Scientist: The target is a dinitrogenase iron-molybdenum cofactor biosynthesis domain-containing protein from the TACK group: MPIRVAVATDDGKSLYDKLFHSAKFFAIYDILGKSPTKVEMRVNTRRESKSAASVLEILRDCEVLIAKRFDSKLKELVEARGIITVETTKDDVESAVLEVAENISRLSE

The starting binder is a nanobody: QLQLVESGGGLVQAGGSMRLSCAASRNIEGFSIGWHRQAPGKQRELVAKISPTLIYYADSVKGRFTISRDNTKNTVYLQMNSLKVEDTAVYYCAAYDPAIDEVYWGQGTQVTVSS

Here is the predicted structure of the unmutated complex.
């Protein structure tokens, strides 16, 4: 089963430079083994919401979230669901996804 | 409608080992199960997760902690080896049911690592 990943971005190519939940889009990738494949771009319809947690309504299928920064309350809430948050120093979406693909522990348990 | 009970915490000397258990009141197959910890004055953090698709460890515990599950006993374990003083915290088990989008928490168990 692939691991679904969401990356905060305004253009599908560059990492969004502020908090994960306030990006215009989420670039969705599936990682199978160590091989990422772009699935789609999702519009962040929750961008203007008072609640950062509302982004989960459009990311329920994602197991890993990638951004440069996360709101601390959002991080706690998504981690309660077992969603992994990755704060990356990469500027490029594909580089950040590849970094996660190489470092993630995939076990058959 | 799920109860989780952690057990196995206590006092242990640095370098020692301890196994935590999280017993569920019913079948948790298909759930995402996580061990979280909260040290005094710090935010609760996810330290290990087991789901149908992956096992995850935070960098601070990778190589030292092992999460496992026994579905016949509805129980998830955290084996903690090479314990450090910095591992001192209340450890919580959390279970996430993706079918209904519900998170369940245990009451926590104290782990204290003395130097």

Where do they meet?

Colleague: The binder's CDR3 and framework cover a target helix carrying Glu79, Ala80 and Arg81, while CDR2 reaches the target's strand residues Ile3 and Ile84. Salt bridges join binder Lys49 to target Glu63 and binder Asp101 to target Arg81. Numbering is sequential along each chain, with no antibody scheme. All structures and binding changes here are computed, not measured.

Scientist: Does S51K/I55Y push affinity up or down?

Colleague: Far down, in the prediction. In the parent's CDR2, Ser51 grazes target Glu63 and Ile55 rests against target Leu107. Lysine could in principle pair with the glutamate, but the mutant has no reliable pose to interpret.

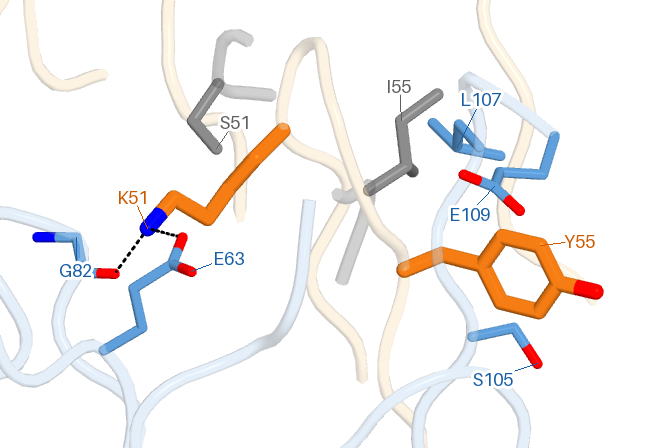
S51K/I55Y near target Glu63 and Leu107, with old side chains gray, new ones orange and target residues blue. Here and below, any dashes link polar atoms that lie close in one sampled model; the discussion ignores those that don't recur across predictions.

Scientist: How would you classify the effect of I50L/Y96E on binding?

Colleague: As a predicted decrease. Binder position 50 makes no steady contact either way. In CDR3, Tyr96 lies against target Arg81, which glutamate hardly reaches, and binder Val103 loses target Ala80. Opposite charge may be a poor substitute for the ring's packing.

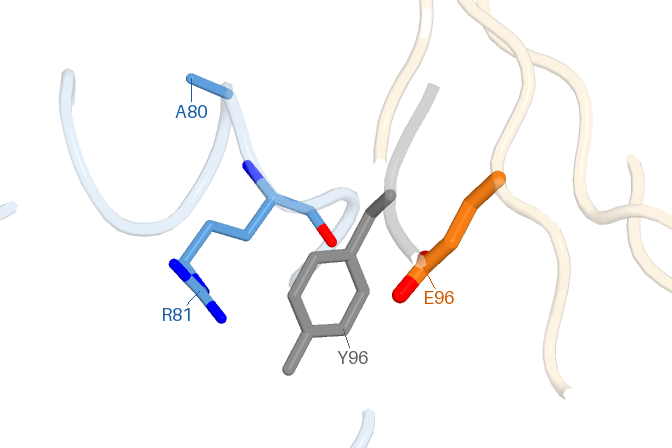
Y96E beside target Ala80 and Arg81.

Scientist: Does Y56V make the binder stickier?

Colleague: No, it's modelled as less sticky. Valine keeps this CDR2 position against target Ile84, but binder Leu54 loses its own contact with that residue. The tyrosine may help organize the surrounding packing.

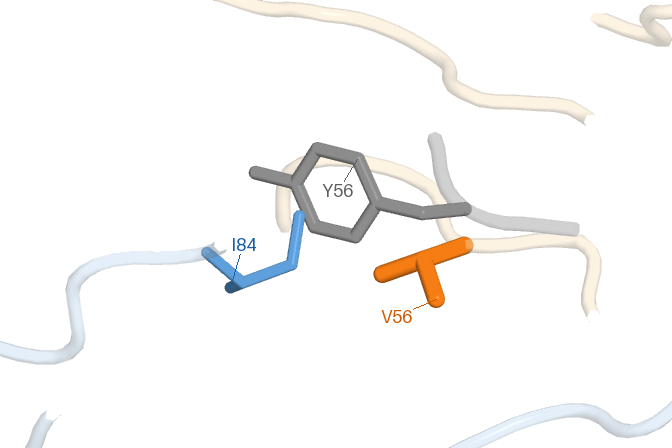
Y56V beside target Ile84.

Scientist: I'd welcome your opinion on which way S51N/V103W moves affinity.

Colleague: Sharply down, by prediction. Binder Val103 fits against target Ala80 and Arg81, whereas tryptophan finds no steady contact, and binder Asn51 only brushes target Gly82 and Leu107. The pose shifts, gaining contacts with target Val86 and Asn103 but losing framework hydrogen bonds to target Ser72 and Glu79. Tryptophan may be too bulky, though neither mutation is isolated.

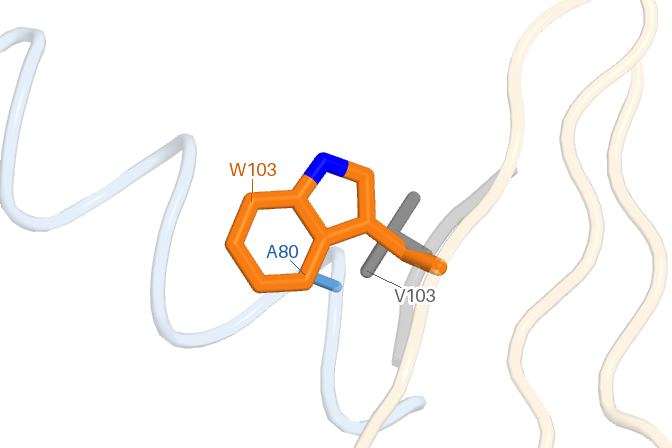
V103W near target Ala80, with the old binder laid onto the new pose.

Scientist: Is binding increased, decreased or unchanged with L54Q/Y96Q?

Colleague: Greatly decreased, the model predicts. The parent's Leu54 nestles against target Ile3 and Ile84, and its Tyr96 against target Arg81. Polar glutamines plausibly weaken both patches, but no dependable pose emerges to confirm that.

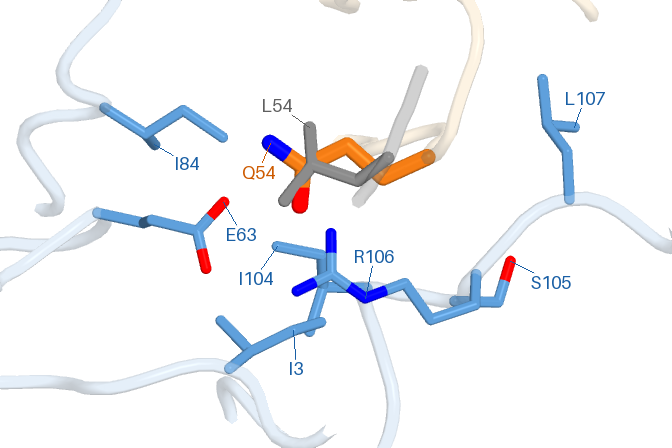
L54Q among target Ile3, Ile84 and Ile104.

Scientist: Is the binder stickier with I50Y/Y96D?

Colleague: No, it's predicted to be less sticky. Binder Tyr50 gains contact with target Leu107, and the backbone of binder Asp101 bonds to target Arg81. Yet Asp96 scarcely meets that arginine, and binder Val103 loses target Ala80, echoing the glutamate mutant.

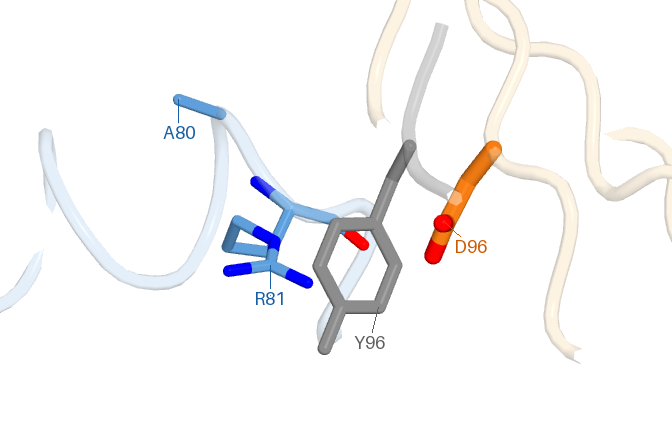
Y96D beside target Ala80 and Arg81.

Scientist: Does S51L/Y56F send affinity up or down?

Colleague: Steeply down, as computed. Both mutations remove a binder hydroxyl, one near target Glu63 and one from the ring against target Ile84. Without a trustworthy pose, I can't say which matters.

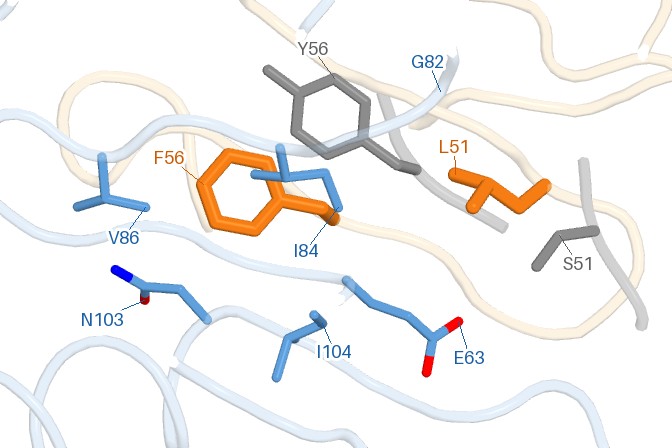
S51L/Y56F near target Glu63, Gly82 and Ile84.

Scientist: Classify the effect of S51R/Y56A.

Colleague: Predicted binding is decreased. Binder Arg51 turns serine's glancing contact with target Glu63 into a salt bridge, and binder Ala56 still touches target Ile84. The charge pair may fail to repay the loss of the ring.

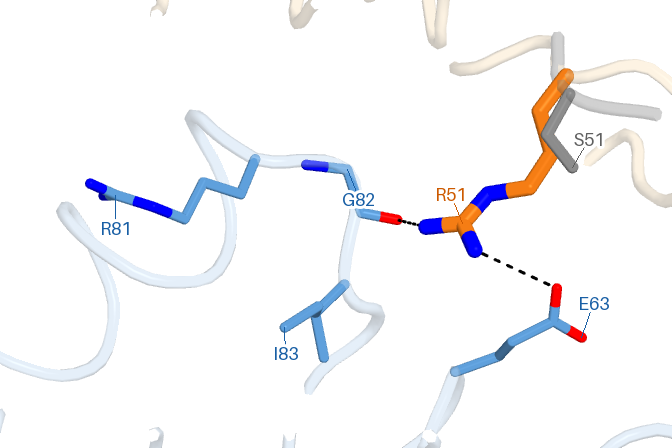
S51R near target Glu63, Arg81 and Gly82.

Scientist: Does S32D/Y56P make it stickier?

Colleague: No, far less sticky in the model, with no convincing pose. Ser32 in CDR1 originally skims target Arg81 and Gly82. Aspartate adds charge there, while proline removes the ring against target Ile84 and may distort CDR2.

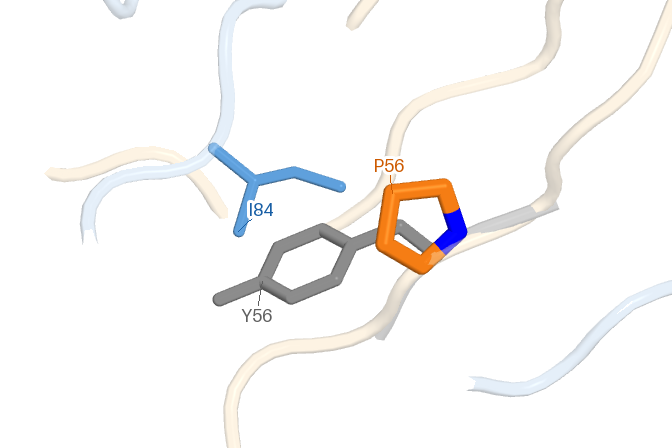
Y56P beside target Ile84, with the mutant laid onto the parent's pose.

Scientist: What's your view of S51T/L54T, up or down?

Colleague: Far down in predicted affinity. Threonine adds a branch near target Glu63 and replaces the leucine against target Ile3 and Ile84 with something shorter and more polar. Lost hydrophobic contact is a possible cause, but the pose is too uncertain to tell.

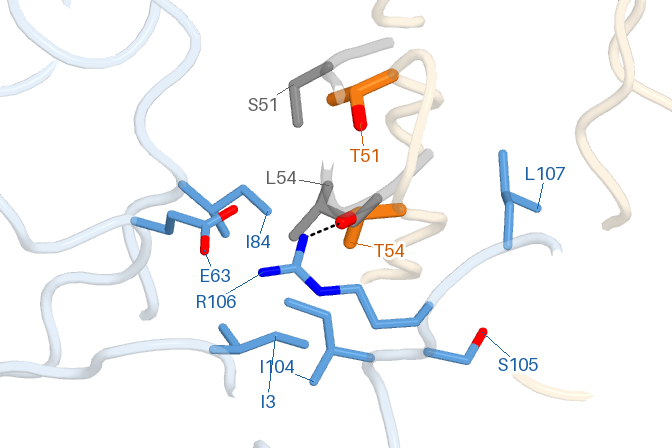
S51T/L54T near target Ile3, Glu63 and Ile84.

Scientist: Where would you class S51W/Y56I?

Colleague: As a large predicted decrease in binding. Tryptophan might crowd target Glu63 where serine fits, and isoleucine offers target Ile84 a different shape from tyrosine. No credible pose settles the cause.

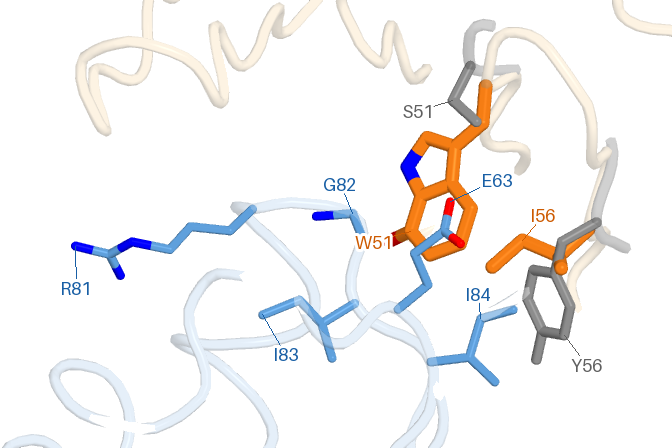
S51W/Y56I near target Glu63, Gly82 and Ile84.

Scientist: Is T53R any stickier?

Colleague: No, about equally sticky by prediction. Thr53 in CDR2 hydrogen-bonds to target Glu63. Arginine makes a salt bridge there, touches target Ile3 and bonds to the backbone of target Pro2. The cost of ordering a long, charged side chain may cancel those gains.

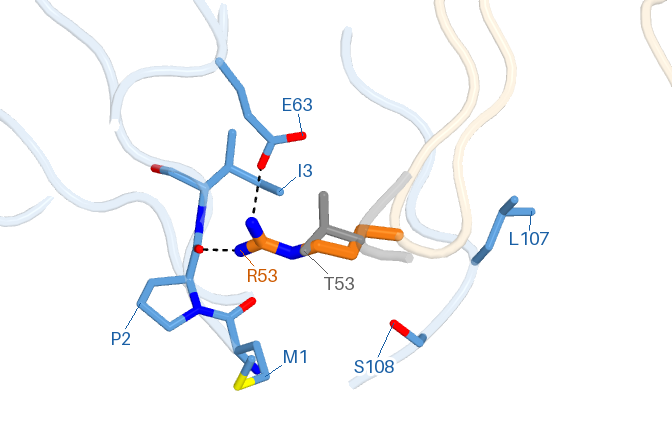
T53R near target Pro2, Ile3 and Glu63.

Scientist: Would T53L push affinity up or down?

Colleague: Neither direction, it seems from the model. Leucine gives up the hydrogen bond to target Glu63, while its backbone bonds to that of target Leu107. Threonine's bond appears replaceable, and the starting design remains the parent.

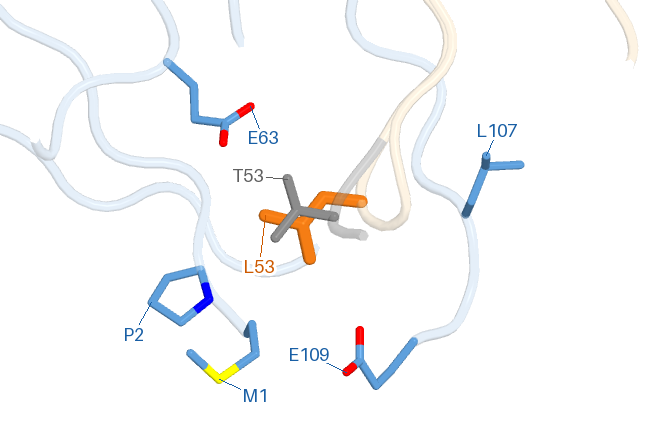
T53L near target Glu63 and Leu107.

Scientist: Is binding increased, decreased or unchanged by P52L/I100Y?

Colleague: Increased, in the prediction, so this becomes the parent. Neither position 52 in CDR2 nor 100 in CDR3 steadily touches the target before or after, so contacts don't explain the gain.

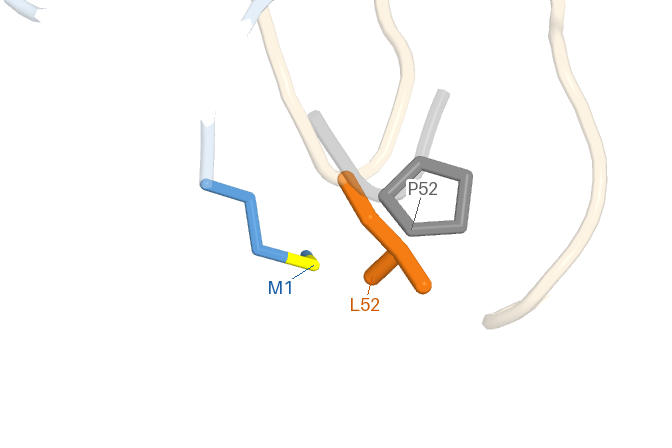
P52L near target Met1.

Scientist: Does L54M make that parent stickier?

Colleague: Yes, it's predicted to be stickier, and it carries forward. Methionine keeps target Ile3 and trades target Ile84 for the helix residue Ile104, while binder Thr53 gains a backbone bond to target Leu107. A longer, flexible hydrophobic chain seems to suit this patch.

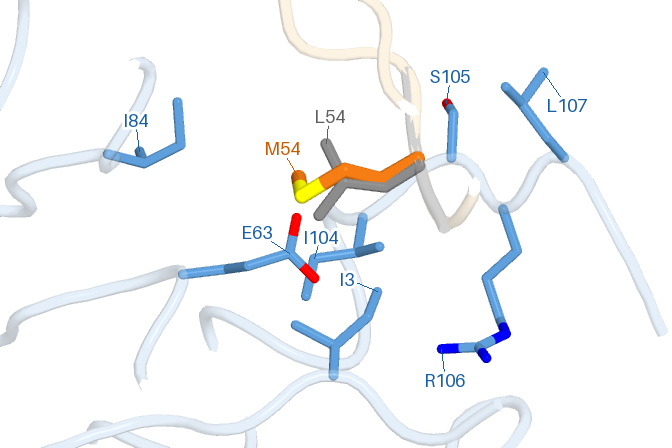
L54M among target Ile3, Ile84 and Ile104.

Scientist: Which way does S32H/T53V move affinity?

Colleague: Up, as computed, making this the parent. Unlike the serine, binder His32 presses against target Glu63 and bonds to the backbone of target Arg81. Binder Val53 exchanges threonine's hydrogen bonds for nonpolar contact with target Met1 and Ile3. Binder Met54 adds target Glu63 and Val64, and the backbone of binder Pro98 bonds to target Arg60, although framework bonds to target Ser72 and Glu79 disappear. The loop contacts may outweigh that loss, but neither mutation can take sole credit.

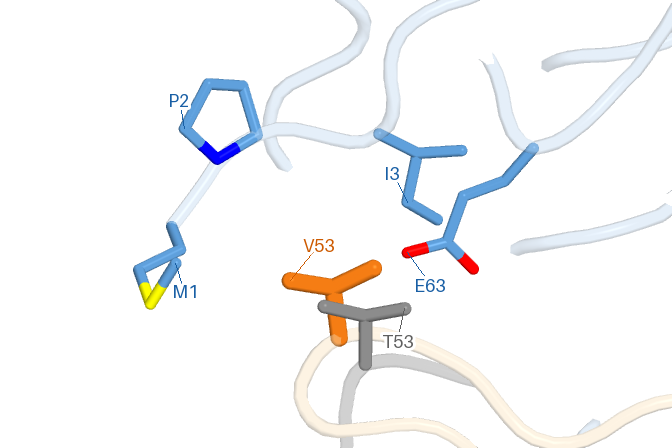
T53V near target Met1, Ile3 and Glu63.

Scientist: How would you classify Y96P?

Colleague: Predicted binding is greatly decreased, so the parent stays. Proline still meets target Arg81, but the pose shifts. Binder His32 loses both its contacts and binder Ser51 loses a hydrogen bond to target Glu63, while binder Met54 picks up target Ile84. Tyrosine probably helps set the orientation of the whole interface.

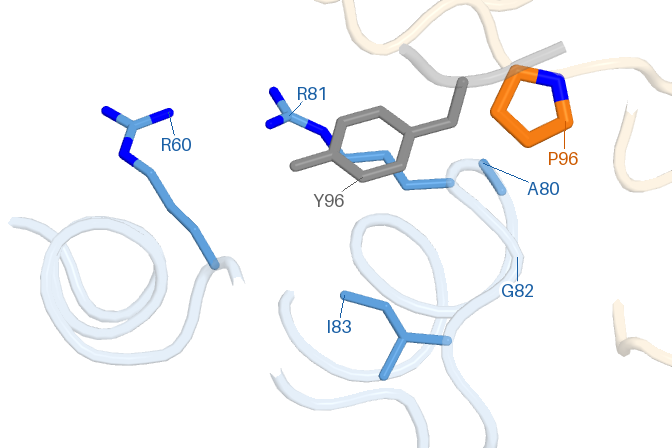
Y96P near target Arg60, Ala80 and Arg81.

Scientist: Which design is best overall?

Colleague: The one carrying S32H/P52L/T53V/L54M/I100Y, with a confidently modelled interface and far better predicted binding than the start: QLQLVESGGGLVQAGGSMRLSCAASRNIEGFHIGWHRQAPGKQRELVAKISLVMIYYADSVKGRFTISRDNTKNTVYLQMNSLKVEDTAVYYCAAYDPAYDEVYWGQGTQVTVSS

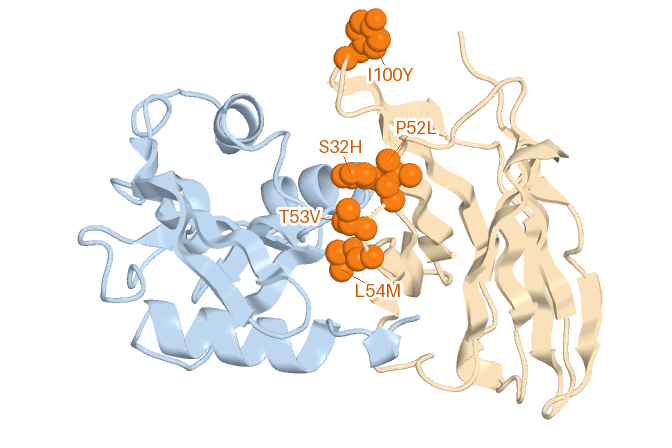
The final complex, with the target pale blue, the binder pale orange and side chains that differ from the start as orange spheres.

Scientist: What does this target want from a binder?

Colleague: The predictions favor hydrophobic CDR2 side chains: Val53 against target Met1 and Ile3, Met54 against target Ile3, Val64 and Ile104, and Tyr56 against target Ile84. Of these, position 53 is the tolerant one. Target Glu63 takes polar partners, namely binder Lys49, Ser51 and His32. Around target Ala80 and Arg81, the favored binder supplies aromatic Tyr96, acidic Asp101, compact Val103 and framework Trp105, with the CDR3 backbone bonding to target Arg60.

They disfavor replacing binder Tyr96 or Tyr56. Larger residues at 51, polar ones at 54 and tryptophan at 103 also fare poorly, though only paired mutations support that. An added salt bridge to target Glu63 is no guarantee of better predicted binding.